The target is a type I restriction enzyme endonuclease domain-containing protein from Dialister, possibly a single domain of it.

Target sequence: MVANPNDIRQEYEELQRLAEAMTKEEKRFSREGFENEDELAVYDILVYKKGLTPGDIKKIKQCAKDITAVIRKKLLEMDHWKEKEQTREDMKYAIRNTLAPDVPESYDWDDVQHLTQRLYEHAYRHY

Starting minibinder sequence: SEELRKEYEETLGKISKINKKYDALMDAAADEPKSEKKRILKQFRKDAGGPFALARKLAALLEAQ

Computed backbone of the complex, before any changes:
């Protein structure tokens, strides 16, 4: 049985749609303005309140980039950071010190504490 | 430079004291209303803004050496 040329074309088009969908998902960080998935992951943690303005979103996006950068810097500075209480504390302070100055006005200390803990757990699991 | 390194370490010391101060304030304010917690966050920003900016500047200068 010889395949119908329209069937072959249709199958090829379906494969192209699948490849495009996979590529689009892999590039979500780029569409959101980030350089990598680590920045996007931090951003997804930070955007946990409703009613954020576009200006708030811009602040949170920059904050996600800054937090990713500070975590990476601390990883370069601290050997075996998970094994020592002092370096675990240093990681938490580095995260909070980057986060707290730049969160939107609707956030308070409880929000900063919650987000710091979640970001610390993210760093612990992924680094 | 040794002068830059010393200034950087002094700035980190100031940041450490600010971190300890606000840990204590956060603990003391656990049962306070949301408006007070927002006020404390604004106070943290005022206390920490200068030292954080200086630490970032000094770190960049030391890295350029």
């Amino acid at each position: 049985m010889v395949a119908n040329p329209n069937d072959i074309r249709q199958e090829y088009e379906e494969l192209q749609r699948l490849a495009e969908a996979m590529t689009k998902e892999e590039k979500r960080f780029s569409r959101e303005g980030f350089e990598n998935e680590d920045e996007l992951a931090v951003y997804d943690i930070l955007v946990y309140k409703k009613g954020l303005t576009p200006g708030d979103i811009k602040k949170i996006k920059q904050c996600a980039k800054d937090i990713t950068a500070v975590i990476r810097k601390k990883l370069l500075e601290m050997d075996h950071w998970k094994e020592k209480e002092q370096t675990r504390e240093d990681m938490k302070y580095a995260i909070r010190n980057t986060l707290a100055p730049d969160v939107p006005e609707s956030y308070d200390w409880d929000d900063v504490q919650h987000l710091t803990q979640r970001l610390y757990e993210h760093a612990y699991r992924h680094y | 430079s040794e002068e830059l390194r010393k200034e950087y370490e002094e700035t980190l010391g100031k940041i450490s004291k600010i971190n300890k101060k606000y840990d204590a304030l956060m603990d003391a304010a656990a049962d306070e209303p949301k408006s007070e917690k927002k006020r404390i966050l604004k106070q943290f920003r005022k206390d920490a803004g200068g030292p954080f900016a200086l630490a970032r500047k000094l770190a960049a200068l030391l890295e350029a050496q």

Every structure and binding outcome here was computed, and none was measured in an experiment.

The first round put phenylalanine in place of the binder's Met26 and lysine in place of its Phe52. Met26, on the first helix, had rested against the target's Trp109 and Gln113, and Phe52, on the second, against Asn97 and Pro101. The pair came out far behind the starting design in the prediction. The binder could not be placed reliably, so no contacts explained the loss, and the starting design remained the template for further mutations.

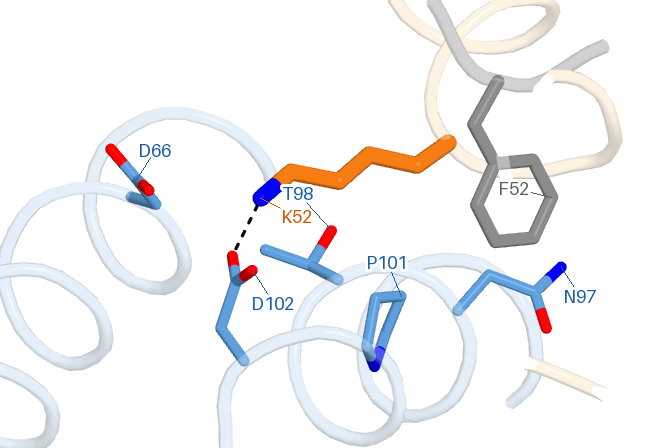
Lysine in place of binder Phe52 near target Asn97, Pro101 and Asp102, with the old side chain gray, the new one orange and target residues blue. Dashes in these pictures mark polar contacts in a single prediction; the description keeps to bonds found in a majority of the models.

Round two tried asparagine in place of Asp23 and leucine in place of Phe52. The binder's Asp23, on the first helix, had packed and hydrogen-bonded with the target's Tyr93 and formed a salt bridge with Arg96, while Phe52 covered Asn97 and Pro101. The predicted effect was strongly negative, and the pose became uncertain. A charge and an aromatic ring had gone together, so neither loss could be singled out.

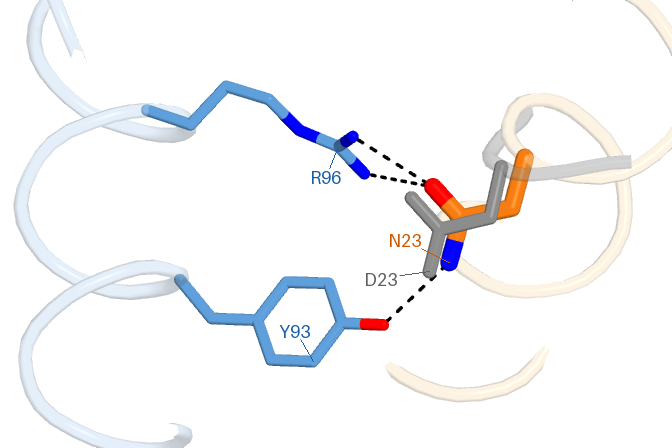
Asparagine in place of binder Asp23, beside target Tyr93 and Arg96.

Round three changed the binder's second helix, with histidine in place of Leu41 and lysine in place of Ala59. Leu41 had nestled among the target's Asp108, Trp109 and Val112, whereas Ala59 only grazed Lys73. The mutations were predicted to destabilize the complex severely, leaving no dependable pose. Polar histidine may have suited the tryptophan and valine poorly, though the added lysine could also have repelled the target's Lys73.

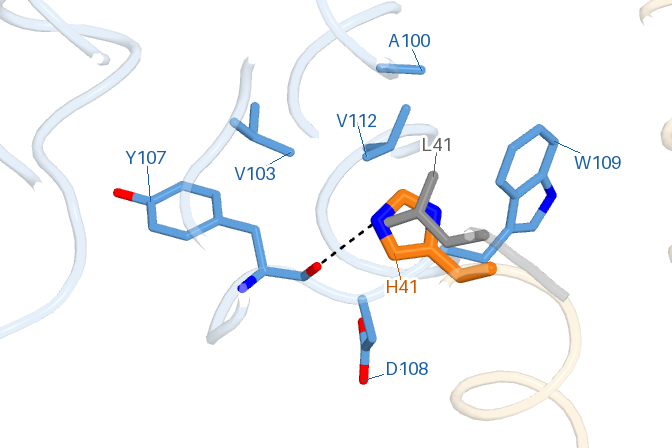
Histidine in place of binder Leu41, among target Asp108, Trp109 and Val112.

In round four, the binder received phenylalanine in place of Leu41, next to the target's Asp108, Trp109 and Val112, and tyrosine in place of Phe52, over Asn97 and Pro101. Predicted binding was essentially unchanged, and the template stayed. Both new residues kept the old partners, and Tyr52 added a hydrogen bond to the target's Asn97. However, the pose shifted, costing the binder's Asn19 its backbone hydrogen bond with target Arg96, Tyr22 its packing on Trp109, and Asp23 its packing on Tyr93. Gains and losses may have cancelled.

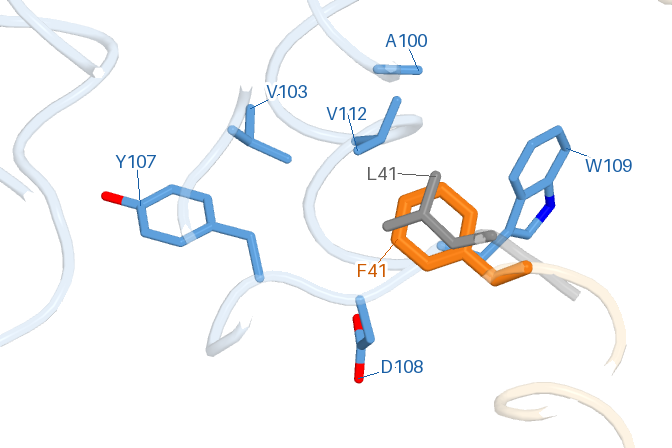
Phenylalanine in place of binder Leu41, with target Asp108, Trp109 and Val112.

Round five brought tyrosine in place of Lys37 and glutamine in place of Leu41. On the binder's second helix, Lys37 had formed a salt bridge with the target's Asp110, and Leu41 had touched Asp108, Trp109 and Val112. This variant was expected to be a much weaker binder, and its position was unresolved. As with histidine, a polar side chain at 41 was a plausible cause, but so was the missing salt bridge.

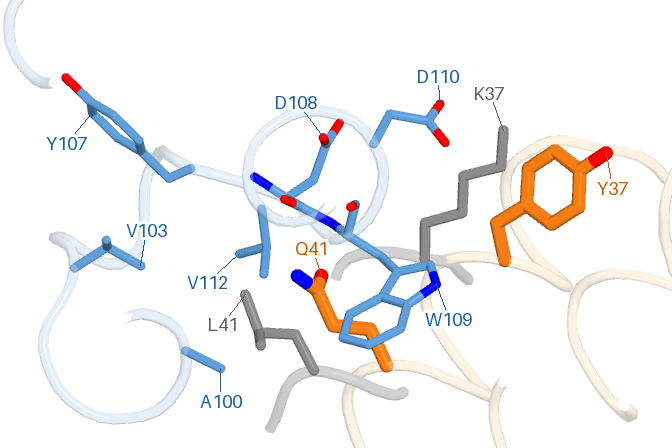
Glutamine in place of binder Leu41 and tyrosine in place of Lys37, near target Trp109, Asp110 and Val112.

Round six placed arginine in place of the binder's Lys37, the partner of target Asp110, and leucine in place of Phe44, which lay on the second helix against the target's Ala100 and Trp109. Together they were predicted to diminish binding sharply. No trustworthy pose emerged. Since arginine preserved the charge, suspicion fell more on the lost ring, whose broad face leucine could not reproduce.

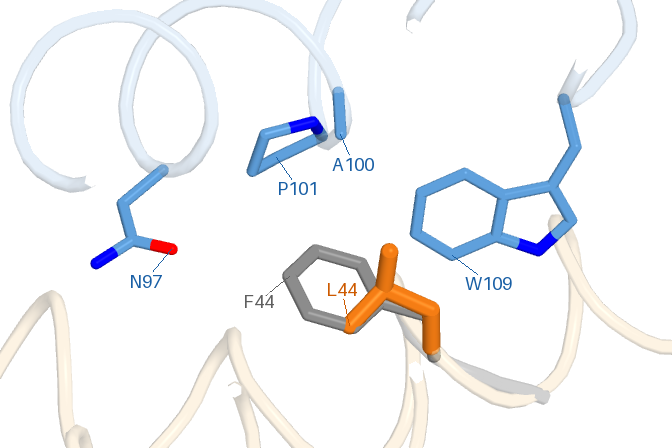
Leucine in place of binder Phe44, laid onto the template's pose near target Ala100 and Trp109.

For round seven, the mutations were leucine in place of Tyr22 and tyrosine in place of Ile40. The binder's Tyr22 had leaned from the first helix onto the target's Trp109, while Ile40, on the second, had no lasting target contact. The design fell far behind in the prediction and lacked a credible pose. Leucine may have covered the tryptophan less well, or the bulkier residue at 40 may have crowded the binder's helices.

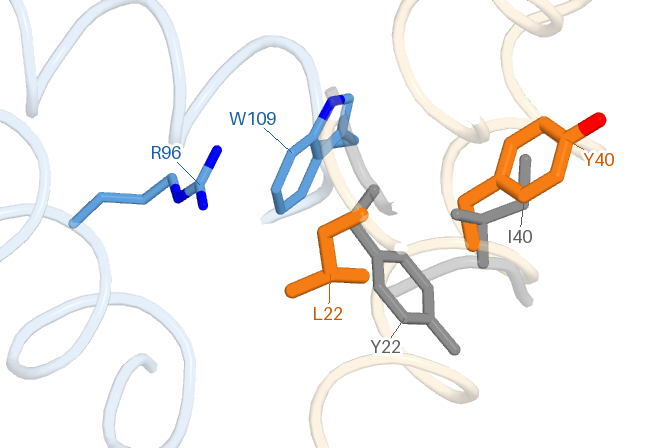
Leucine in place of binder Tyr22 and tyrosine in place of Ile40, with target Arg96 and Trp109.

Round eight tested lysine in place of Asn19 and threonine in place of Lys38. From the binder's first helix, Asn19 had touched the target's Tyr93 and made a backbone hydrogen bond with Arg96 and a hydrogen bond to Asn97. Lys38, on the second helix, had lain against target Asp108. The predicted effect was heavily negative, with no reliable placement. Possibly the new positive charge sat too near the target's Arg96, or the old one was missed beside Asp108.

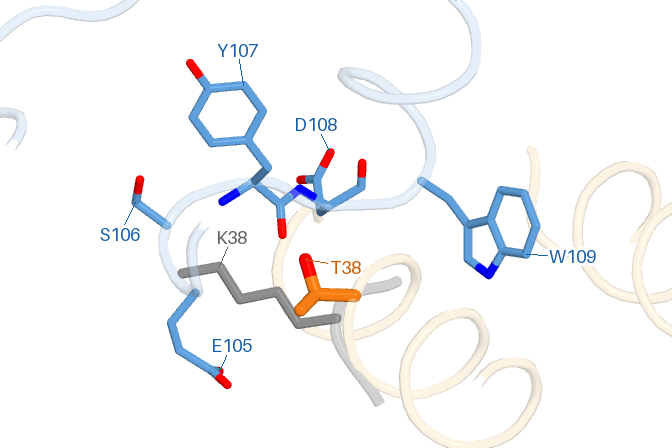
Threonine in place of binder Lys38, laid onto the template's pose near target Glu105 and Asp108.

In round nine came glutamate in place of the binder's Asp23 and threonine in place of its Lys37. These had formed salt bridges with the target's Arg96 and Asp110 respectively, and Asp23 had also engaged Tyr93. The pair was predicted to destabilize the complex greatly, and the pose was indeterminate. Glutamate kept the charge but may have reached too far, while threonine could not replace lysine's salt bridge.

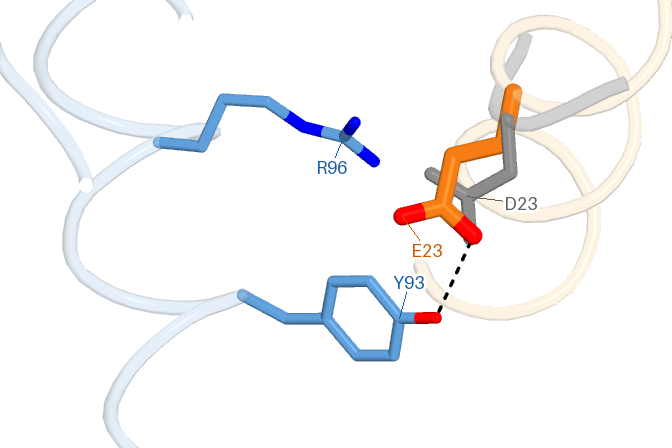
Glutamate in place of binder Asp23, next to target Tyr93 and Arg96.

Round ten put tyrosine in place of both Phe44 and Phe52 of the binder. The former had touched the target's Ala100 and Trp109, the latter Asn97 and Pro101. A weaker binder was expected, and it could not be positioned with confidence. Tyr52 had been tolerated alongside Phe41, which hinted that the hydroxyl at 44 was unwelcome on this nonpolar surface, although the differing partner mutations left that open.

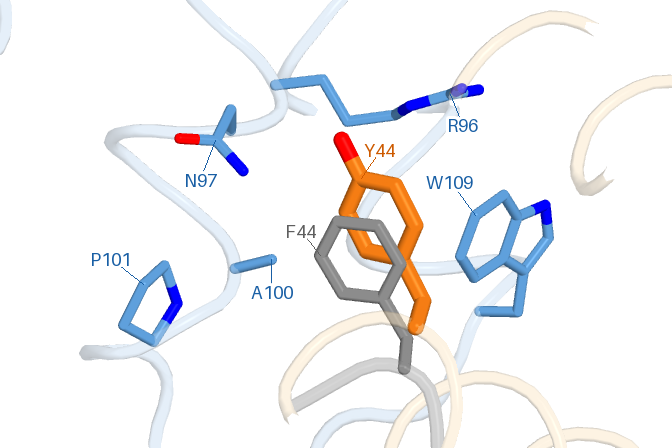
Tyrosine in place of binder Phe44, near target Ala100, Pro101 and Trp109.

Round eleven combined phenylalanine in place of Met26 with alanine in place of Gly49. The binder's Met26 had contacted the target's Trp109 and Gln113, whereas Gly49, on the second helix, had no consistent partner on the target. The combination was predicted to boost binding greatly and became the template. Phe26 kept methionine's contacts and also reached target Asp110, and the binder's Lys37 gained a backbone-to-backbone hydrogen bond with Trp109. Ala49 still made no steady contact. The ring may have fitted well against the tryptophan while alanine stiffened the helix. Neither earned sole credit, especially as Phe26 had fared badly with Lys52 in round one.

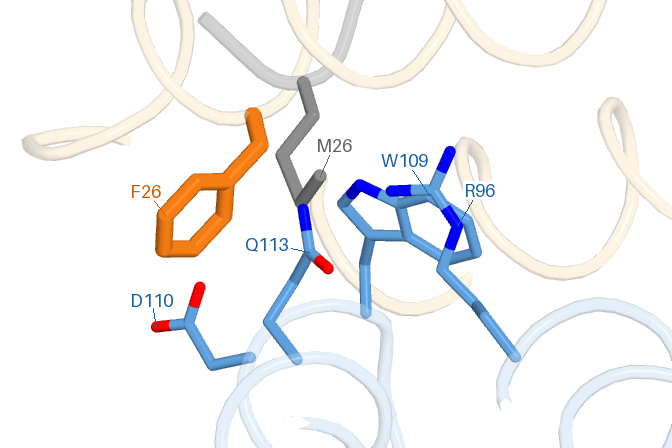
Phenylalanine in place of binder Met26, with target Trp109, Asp110 and Gln113.

On this template, round twelve tried arginine in place of Lys20 and tyrosine in place of Phe52. The binder's Lys20, on the first helix, had only brushed the target's Glu89 and Tyr93, and Phe52 still rested on Asn97 and Pro101. The prediction put the variant far behind, without a settled pose. The known contacts did not explain such a drop from conservative substitutions.

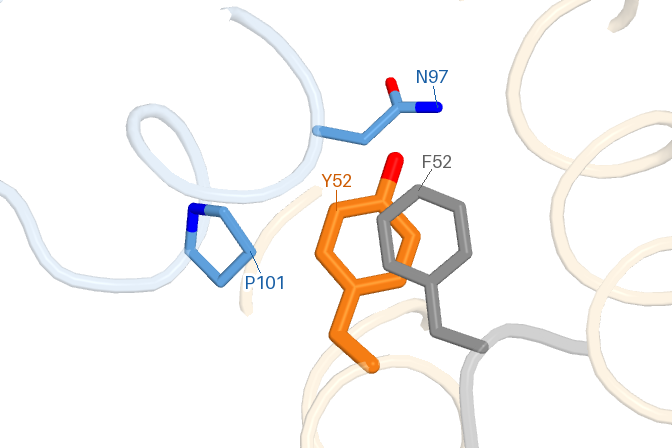
Tyrosine in place of binder Phe52, beside target Asn97 and Pro101.

Round thirteen introduced tyrosine in place of both Lys38 and Leu41. In the template, the binder's Lys38 hydrogen-bonded to the backbone of target Glu105 and touched Ser106 and Asp108, while Leu41 sat among Ala100, Asp108, Trp109 and Val112. Binding was predicted to diminish steeply, and no convincing pose was found. Phenylalanine had been accommodated at 41, so the extra hydroxyl, or the loss of lysine beside an acidic loop, seemed likelier culprits than the ring there.

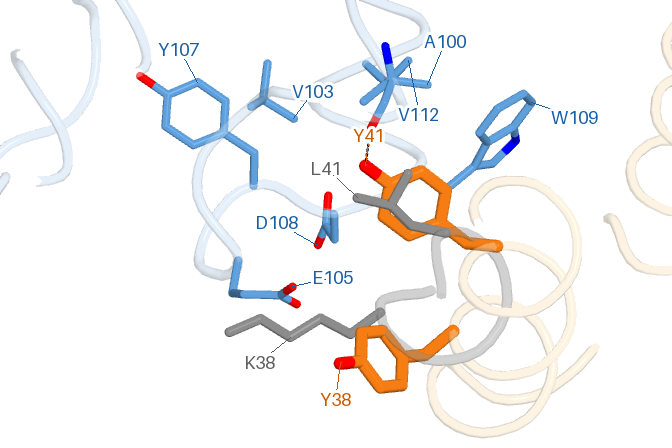
Tyrosines in place of binder Leu41 and Lys38, near target Glu105, Asp108, Trp109 and Val112.

Round fourteen used alanine in place of the binder's Lys20, which skimmed the target's Glu89 and Tyr93, and arginine in place of Lys38, which met Glu105, Ser106 and Asp108. The predicted effect was negative. Ala20 had no stable contact, Arg38 retained only the packing on target Asp108, and the binder's Asn19 lost its hydrogen bond to Asn97. Positive charge alone was perhaps insufficient at 38, though the shortened side chain at 20 may have contributed.

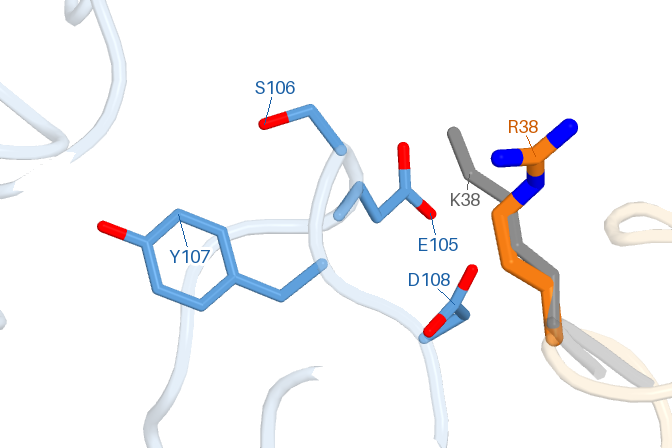
Arginine in place of binder Lys38, with target Glu105, Ser106 and Asp108.

In round fifteen, the binder carried isoleucine in place of Asp23, the partner of target Tyr93 and Arg96, and serine in place of Phe44, the partner of Ala100 and Trp109. It was expected to be a far weaker binder, and its pose was unreliable. Both mutations plausibly hurt, since isoleucine's side chain could not hydrogen-bond and serine offered little nonpolar surface.

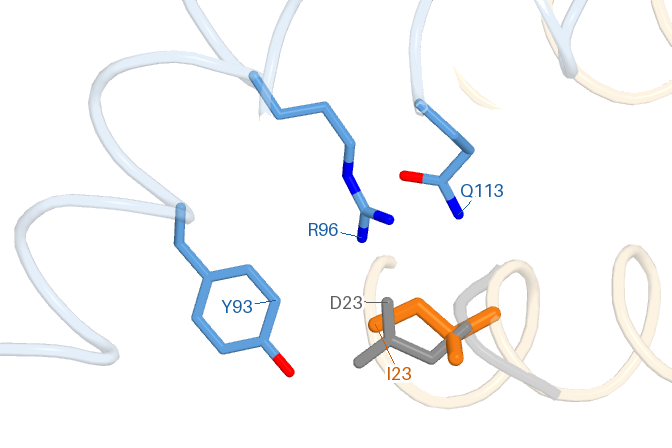
Isoleucine in place of binder Asp23, laid onto the template's pose near target Tyr93 and Arg96.

Round sixteen paired phenylalanine in place of Tyr22 with arginine in place of Ile40. Both binder residues now packed against the target's Trp109, and Tyr22 also made a backbone hydrogen bond with it. The mutations were predicted to destabilize the complex badly, and the binder had no well-defined position. As in round seven, changing both may have disturbed the fit around the tryptophan, this time by removing a hydroxyl and adding a charge.

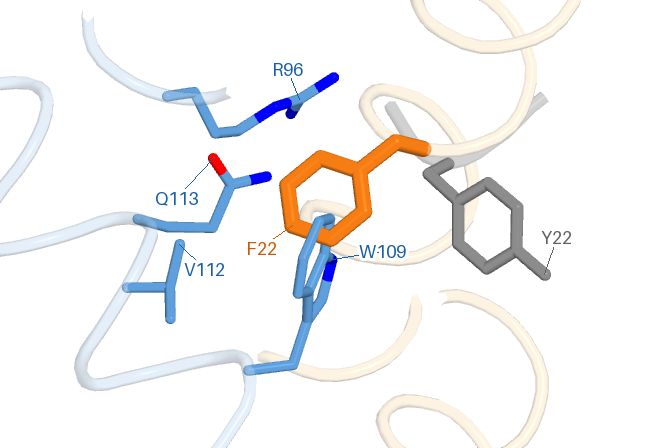
Phenylalanine in place of binder Tyr22, near target Arg96 and Trp109.

Round seventeen set asparagine in place of the binder's Asp23 and lysine in place of its Phe52. Asp23 had hydrogen-bonded to the target's Tyr93 and paired with Arg96, and Phe52 had covered Asn97 and Pro101. The design came out ahead in the prediction and became the template. In a shifted pose, Asn23 packed on target Tyr93 and hydrogen-bonded to Arg96 and Asn97, while Lys52 kept Pro101 and formed a salt bridge with Asp102.

Elsewhere, the binder's Phe26 gained packing on target Arg96, and Asp27 a hydrogen bond to Tyr93. The binder's Asn19 gave up its hydrogen bonds and its contact with Tyr93, packing on Asn97 instead. The new polar network probably outweighed these losses. Yet each mutation had belonged to a losing pair earlier, so the benefit seemed to depend on their combination, on the Phe26 and Ala49 background, or on both.

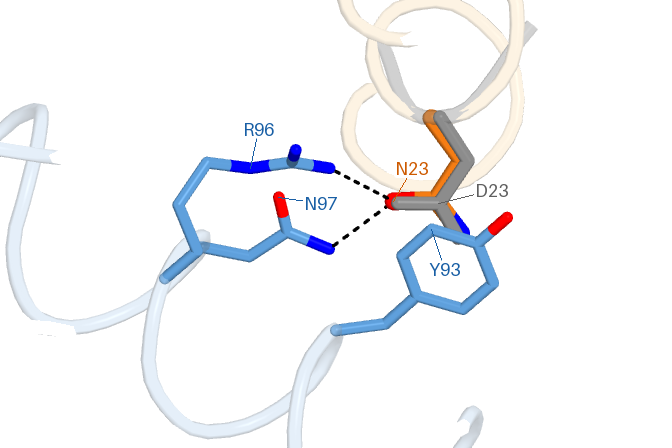
Asparagine in place of binder Asp23 near target Tyr93, Arg96 and Asn97, with the old binder laid onto the new pose.

Round eighteen tried alanine in place of Ser16, on the binder's first helix, and lysine in place of Glu32, in its connecting loop. Neither original residue had a persistent target contact. The predicted effect was neutral, and the template stayed. The replacements also lay clear of the target, which probably explained why even a charge reversal mattered so little.

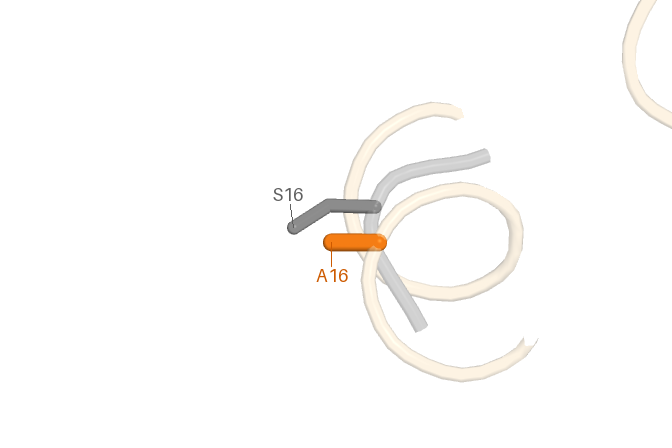
Alanine in place of binder Ser16, with no target residue close enough to be drawn.

The best design overall was that of round seventeen, carrying Asn23, Phe26, Ala49 and Lys52. It had a confidently modelled interface and came out far ahead of the start in the prediction.

Final sequence: SEELRKEYEETLGKISKINKKYNALFDAAADEPKSEKKRILKQFRKDAAGPKALARKLAALLEAQ

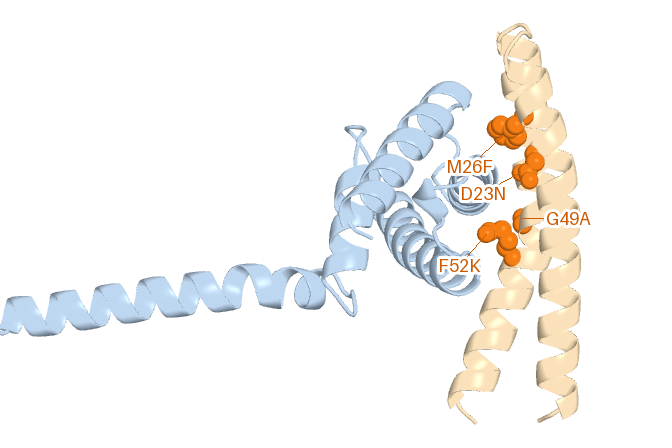
The whole final complex, with the target pale blue, the binder pale orange and side chains that differ from the start as orange spheres.

For this target, the predictions favored a nonpolar center with polar edges. At the center, the binder's Phe26 packed on target Arg96 and Trp109, Leu41 on Asp108, Trp109 and Val112, and Phe44 on Asn97, Ala100 and Pro101. At one edge, they favored short hydrogen-bonding side chains, with binder Asn23 and Asp27 addressing the target's Tyr93, Arg96 and Asn97. At the other, they favored positive charge, with binder Lys52 paired to target Asp102 and Arg56 to Asp66 and Asp102. The binder's Arg45, never varied, hydrogen-bonded to the backbone of target Ala100 and Tyr107.

The predictions argued against polar side chains at binder position 41, leucine, serine or tyrosine at 44, and glutamate or isoleucine at 23. They also favored leaving the binder's Tyr22, Lys37, Lys38 and Ile40 alone. Because mutations always came in pairs, these preferences remained inferences, and a residue disfavored in one combination could be favored in another.